The target is a phage head-tail joining protein from Eubacteriales.

Target sequence: MRKMNQRIIISKYIGEVQNDNGFDEPTWDDEYYSCWSAFKQVSGKEFISAKANNSENIVTFTVRYCNKTKVLLEVGETKKYKVIYKNNDYDILFCSDYNNLHQWIDIKAEVKV

Starting nanobody, numbered sequentially along the chain: QVQLVESGGGLVQPGGSLRLSCAASGFTLSDWEMIWVRQAPGKGPEWIAYIVDDDPEYRDDSTKGRFTISRDNAKNTLYLQMTSLKPEDTALYYCARSAATIEDSPYRGPGTQVTVSS

Computed backbone of the complex, before any changes:
């Protein structure tokens, strides 16, 4: 396991508001949760290729399992969250409970350009 | 409204002990990553320890083994037990709800001064 030495924000979608042009734009709660994480760049060989069109941009954030992060494991809830890391937004592809031990959550994510 | 208030600091001789308290209100302390940070004059802030759930982690080798983070969920209070204090431990100590950066966290207390001197 890599060292937990990277600070991330887990941001939660809270709804949409109209912008100055009258269009709906998403709003995010960037104060939902911040934590230490372990960061790993994941090669395309570790993913099913049909799900990842650009494997160099897929990363894993490993975080502690807790009341604020366990929601990422719930069906339908994962898409309501994103990761912010070093001023880049990452779309969450899926999350898993490492070995089902309720200790660590692996967040597979892709940088949003 | 989220509020953190530290207490328990003061003047202590080298080798002494102090227990710092951080009373939390406006949120459930056990839901969050909580940290103790210290800042000495002329130095940047240092992460001493954090706690997630009931699992403490220590980030500073100079205080590891001497300082213990804990919390009492019934009292919604975070603690830092400090032993074998040294002059270099002199700093403003504050608790915080973890954020992306130490310096700009809006979720921190005003701090409690610890001064270790003969």
């Amino acid at each position: 396991m890599r060292k937990m030495n990277q600070r991330i924000i887990i941001s939660k979608y809270i709804g949409e508001v109209q912008n100055d042009n009258g269009f709906d734009e998403p709003t995010w709660d960037d104060e939902y949760y911040s934590c230490w994480s372990a960061f790993k760049q994941v090669s395309g060989k570790e993913f099913i290729s049909a799900k990842a069109n650009n494997s160099e941009n897929i990363v894993t954030f490993t975080v502690r399992y807790c009341n604020k992060t366990k929601v990422l494991l719930e069906v339908g809830e994962t898409k309501k969250y994103k990761v912010i890391y070093k001023n880049n937004d990452y779309d969450i592809l899926f999350c898993s409970d490492y070995n089902n031990l309720h200790q660590w959550i692996d967040i597979k994510a892709e940088v949003k350009v | 409204q989220v509020q953190l208030v530290e207490s328990g600091g003061g003047l202590v001789q080298p080798g002494g002990s102090l227990r710092l308290s951080c009373a939390a209100s406006g949120f459930t302390l056990s839901d969050w990553e909580m940290i103790w940070v210290r800042q000495a004059p002329g130095k940047g802030p240092e992460w001493i320890a954090y706690i997630v759930d009931d699992d403490p982690e220590y980030r500073d080798d100079s205080t590891k083994g001497r300082f213990t983070i804990s919390r009492d969920n019934a009292k919604n209070t975070l603690y830092l037990q400090m032993t074998s204090l040294k002059p270099e431990d002199t700093a403003l100590y504050y608790c915080a709800r973890s954020a992306a950066t130490i310096e700009d966290s809006p979720y921190r207390g005003p701090g409690t001064q610890v001064t270790v001197s003969s």

Every structure and outcome here reflects how a structure prediction model sees the interface, and none is a laboratory measurement.

The first design combines Y50R and D55T in the binder's CDR2, and it ranks far lower than the starting nanobody, which remains the reference. Y50 originally rests against target W36, while D55 forms a salt bridge with target R64. The model cannot place the variant with confidence. Losing the aromatic contact or the charge pair could be responsible, but their effects cannot be separated.

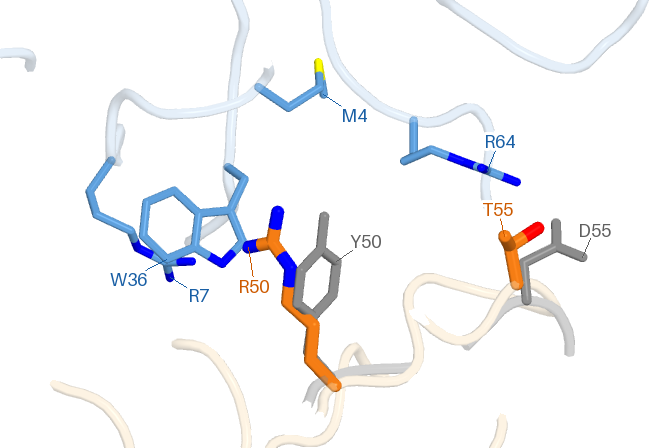
Y50R and D55T are overlaid on the reference pose near target M4, R7, W36 and R64, with old side chains gray, new ones orange and target residues blue. Only one of the repeated predictions is pictured each time, with dashes for its possible hydrogen bonds; the description keeps to bonds found in a majority of the models.

With A100D in CDR3, the nanobody is much less likely to bind, by the model. Alanine sits against target I9, whereas the aspartate variant has no reliable placement. A charged group is probably costly beside this hydrophobic side chain.

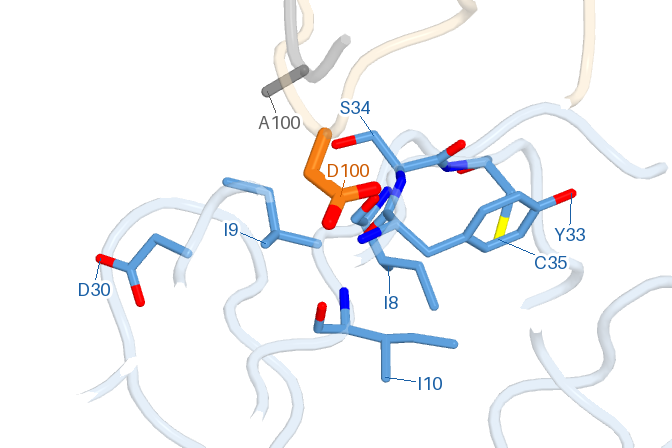
A100D is overlaid on the reference pose near target I9, Y33 and S34.

Y107H, also in CDR3, is predicted to be harmless, though it brings no gain and is not kept. Tyrosine lies against target E31 and hydrogen bonds to it, while histidine only grazes that residue. The hydrogen bond therefore seems dispensable.

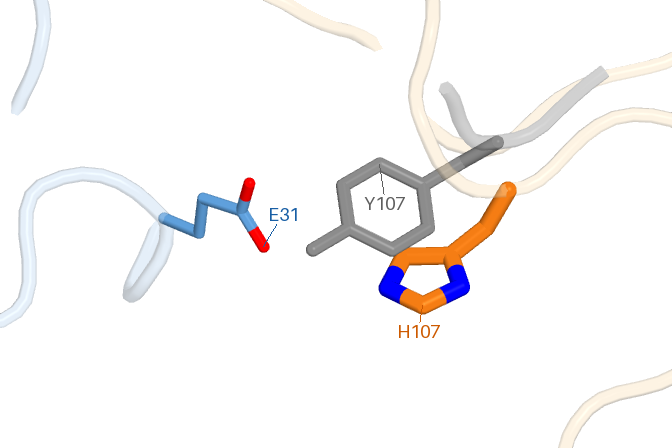
Y107H is shown beside target E31.

The CDR2 substitution V52L ranks lower than the reference. Valine nestles against target R64 and C66, and with leucine the docking becomes uncertain. Both are hydrophobic, so leucine's extra length or different branching may be the difficulty.

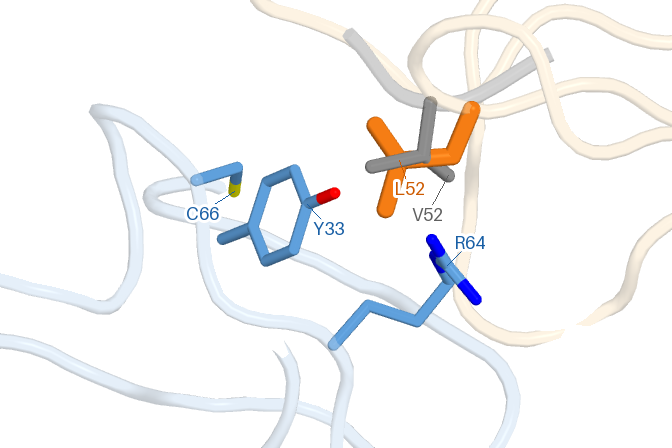
V52L is shown with target Y33, R64 and C66.

In CDR1, W32Y leaves the ranking about level. The binder's tryptophan contacts target Y32, Y33 and K68. Its replacement keeps only K68, adding a hydrogen bond there, and binder S98 loses its hydrogen bond to target R7. The new polar contact may offset these losses, and the reference keeps W32.

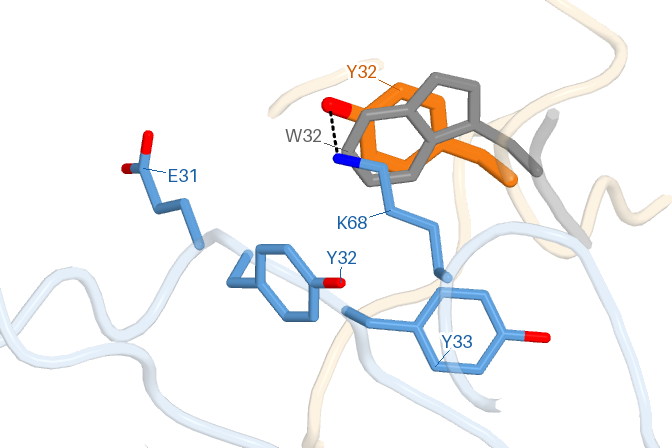
The binder's W32Y is shown with target E31, Y32, Y33 and K68.

One position earlier in the binder, D31Q is predicted to be harmful. Aspartate hydrogen bonds to target N67, but the glutamine design yields no dependable complex. Glutamine can also form hydrogen bonds, which suggests that reach or charge matters here.

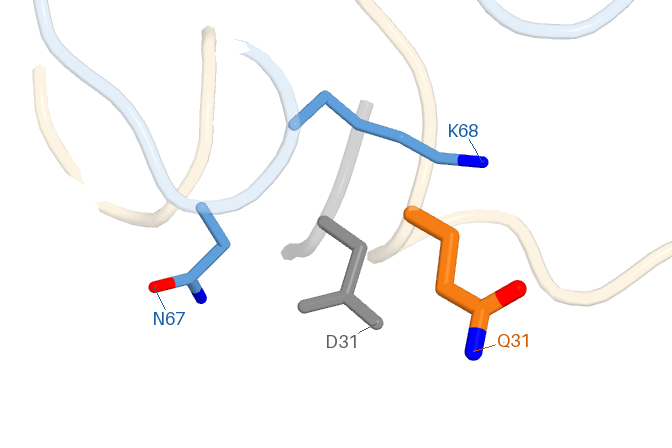
D31Q is shown near target N67 and K68.

D31I ranks far below the reference. Isoleucine's side chain cannot reproduce aspartate's hydrogen bond to target N67, a plausible reason why the model is unsure where this binder sits.

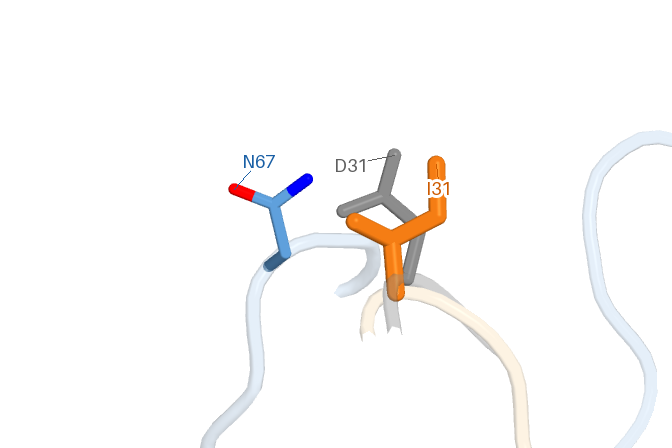
D31I is shown beside target N67.

By the model, D31H also makes binding much less likely. Histidine is polar, but its bulky, mostly neutral ring may be a poor substitute for aspartate opposite target N67. No trustworthy arrangement emerges.

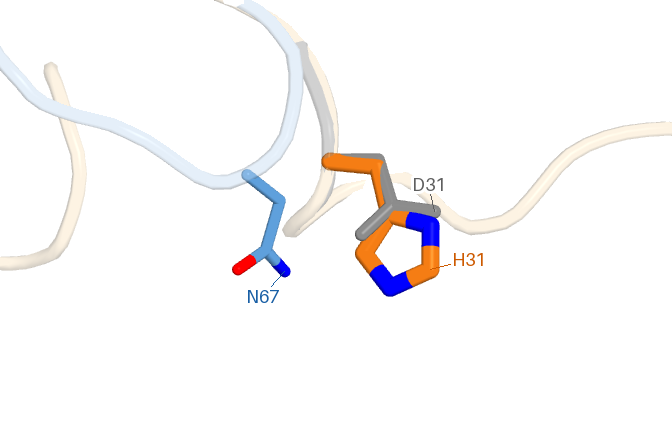
D31H is superimposed on the reference pose beside target N67.

A design carrying D31T ranks far lower as well. Threonine is small and has a hydroxyl to offer target N67, yet the docking is again unresolved. Taken together, the substitutions at this position suggest a need for aspartate's particular geometry, its negative charge, or both.

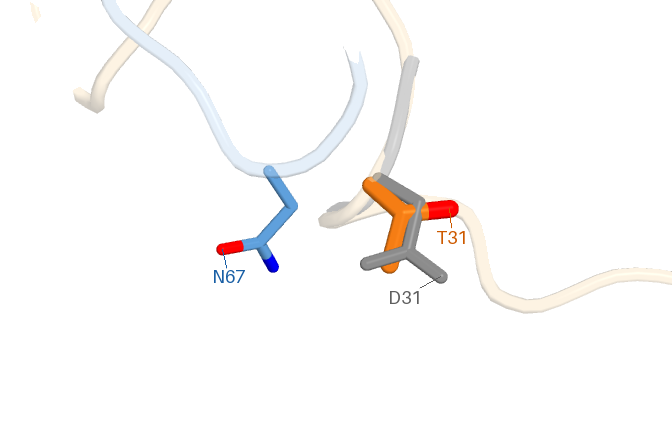
D31T is laid onto the reference pose next to target N67.

P106K in CDR3 is predicted to be helpful. Proline makes no consistent contact with the target, whereas lysine lies along target E31 and forms a salt bridge with it. The gain probably comes from this added charge pair, although removing proline may also relax the loop. This design becomes the reference.

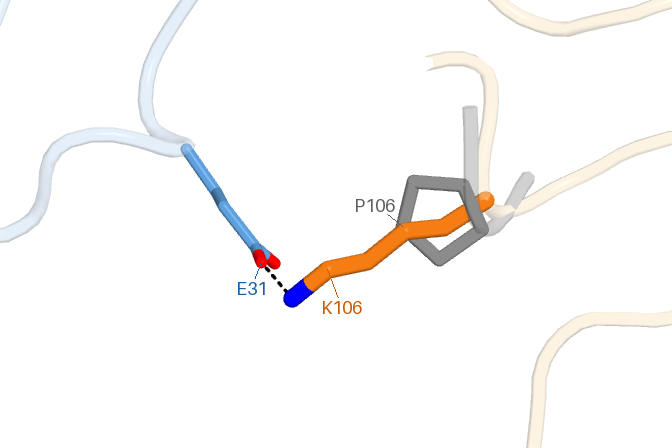
P106K is shown with target E31.

Against that reference, A100T ranks lower. Threonine touches target I9 just as alanine does, so the contacts alone do not explain the drop. Its larger, partly polar side chain may fit less comfortably, in line with the aspartate result.

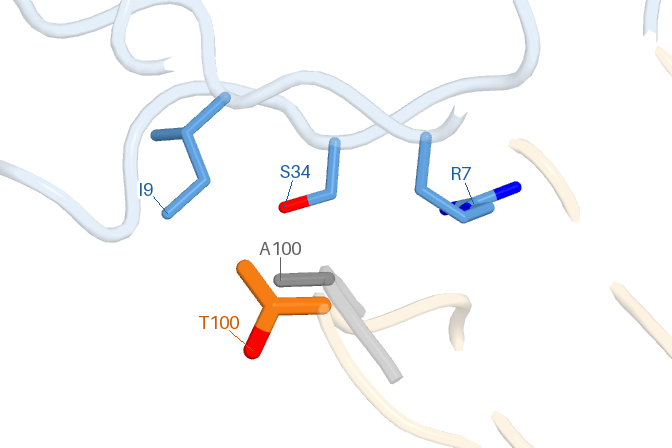
A100T is shown among target R7, I9 and S34.

The model judges the V52I design less likely to bind. Valine's contacts with target R64 and C66 give way to an uncertain placement. Isoleucine keeps valine's branching near the backbone but, like leucine, adds a carbon, so limited room is the simplest explanation for both.

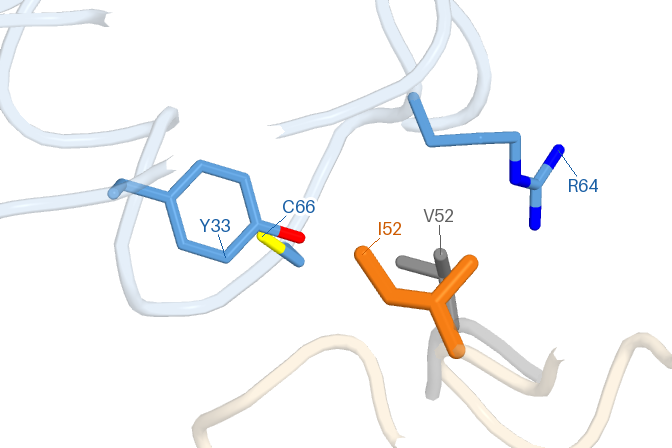
V52I is shown with target Y33, R64 and C66.

A100G ranks about the same as the reference and is not carried forward. Glycine gives up alanine's contact with target I9 and makes a backbone hydrogen bond to target S34, while binder D55 no longer lies closely against target R64. Position 100 apparently tolerates shrinking better than growing.

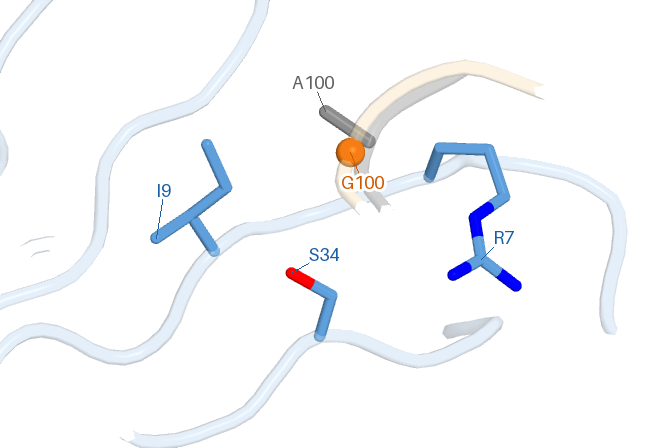
A100G is shown with target R7, I9 and S34.

The next design pairs R59W in CDR2 with A99L in CDR3, and it ranks higher, becoming the reference. R59 hydrogen bonds to the backbone of target M4 and leans on target W36. Tryptophan drops that bond and lies against target N5 and W36. L99 keeps the backbone hydrogen bond that alanine makes to target R7, while binder S98 switches its hydrogen bond from R7 to the backbone of target S34. This comparison alone cannot assign credit to either substitution.

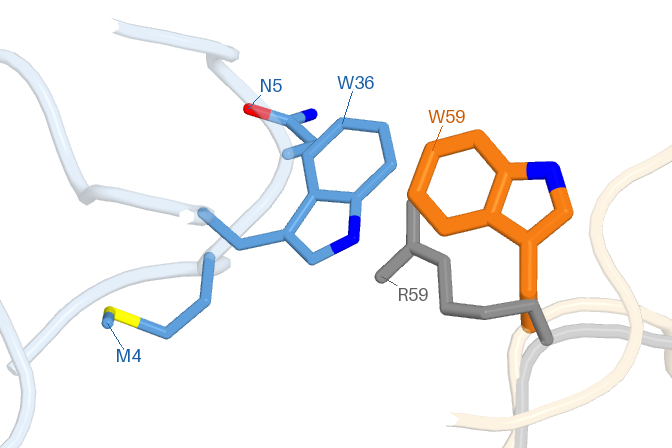
R59W is shown near target M4, N5 and W36.

W59R restores the arginine while retaining L99, and the model finds this design more likely to bind. Arginine regains the hydrogen bond to the backbone of target M4 and, like tryptophan, contacts target N5 and W36. That mix of polar bonding and packing probably explains its advantage, and the design becomes the reference. Since it differs from the P106K design only by A99L, leucine can now be credited with a predicted benefit. Its own contacts do not show why, though it may help shape CDR3.

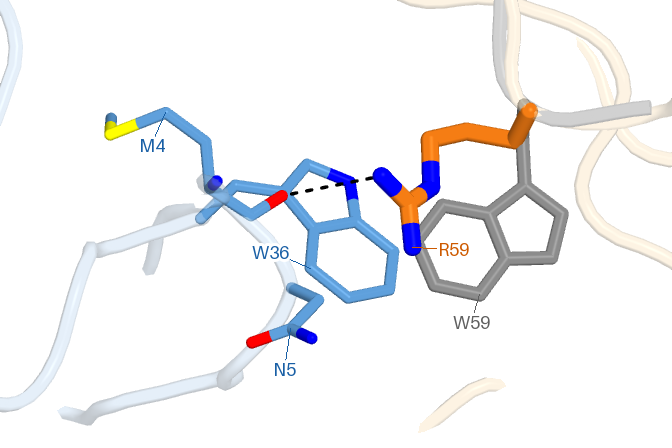
W59R is shown near target M4, N5 and W36.

Together, S98Y and A100Y in CDR3 are predicted to be very harmful. In the reference, serine bonds to the backbone of target S34 and alanine meets target I9. With both tyrosines, the model settles on no convincing complex. Crowding is a reasonable inference, though neither substitution can be blamed individually.

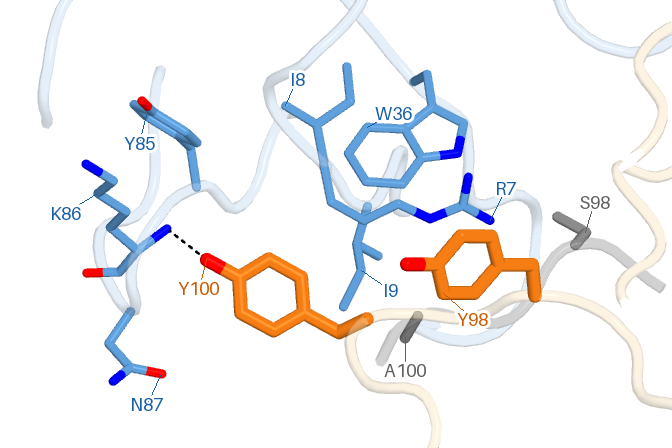
S98Y and A100Y are shown with target residues including R7, I9, W36 and Y85.

Y107G ranks far lower than the reference. Tyrosine's packing and hydrogen bond with target E31 vanish, and glycine makes no lasting contact in their place. Because histidine is tolerated in the earlier background with little contact, a ring here may support the loop itself, or glycine may make it too flexible.

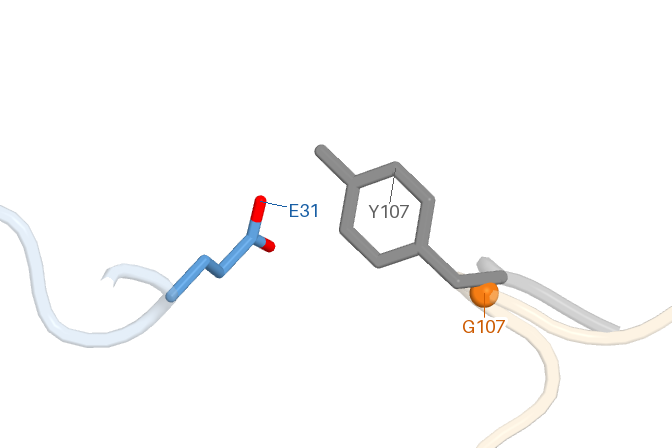
Y107G is shown beside target E31.

The best design overall carries A99L and P106K. It ranks far higher than the start, and its interface is predicted with confidence.

Final sequence: QVQLVESGGGLVQPGGSLRLSCAASGFTLSDWEMIWVRQAPGKGPEWIAYIVDDDPEYRDDSTKGRFTISRDNAKNTLYLQMTSLKPEDTALYYCARSLATIEDSKYRGPGTQVTVSS

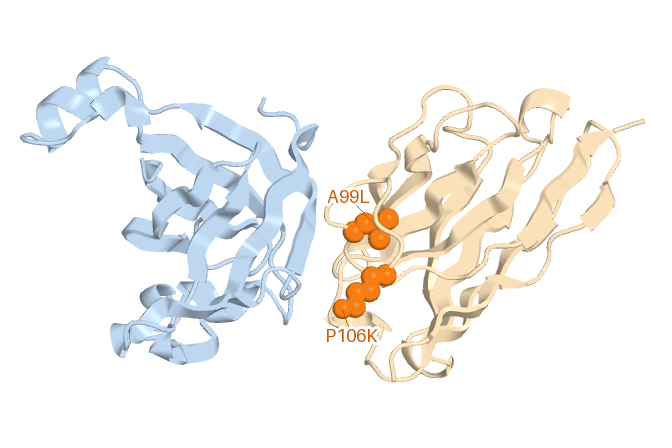
The final complex is shown with the target pale blue, the binder pale orange and the side chains changed by A99L and P106K as orange spheres.

Against this target, the predictions favor a binder that combines aromatic packing with matched charges. In the modelled interface, binder W47 and Y50 meet target W36, and binder W32 lies against target Y32, Y33 and K68, with tyrosine an acceptable alternative to W32. Binder E33 and D55 pair with target R7 and R64, respectively, and binder K106 pairs with target E31. The case for E33 and W47 rests on contacts alone, and Y50 and D55 are changed only together.

Elsewhere on the binder, the model prefers aspartate at 31 facing target N67, arginine over tryptophan at 59 reaching the backbone of target M4, and leucine over alanine at 99. It favors compact residues where room seems scarce, with valine at 52 and alanine or glycine at 100, and a ring such as tyrosine or histidine at 107. The predictions argue against replacing D31, enlarging 52 or 100, putting bulky rings at 98 and 100 together, giving up both Y50 and D55, or reducing 107 to glycine.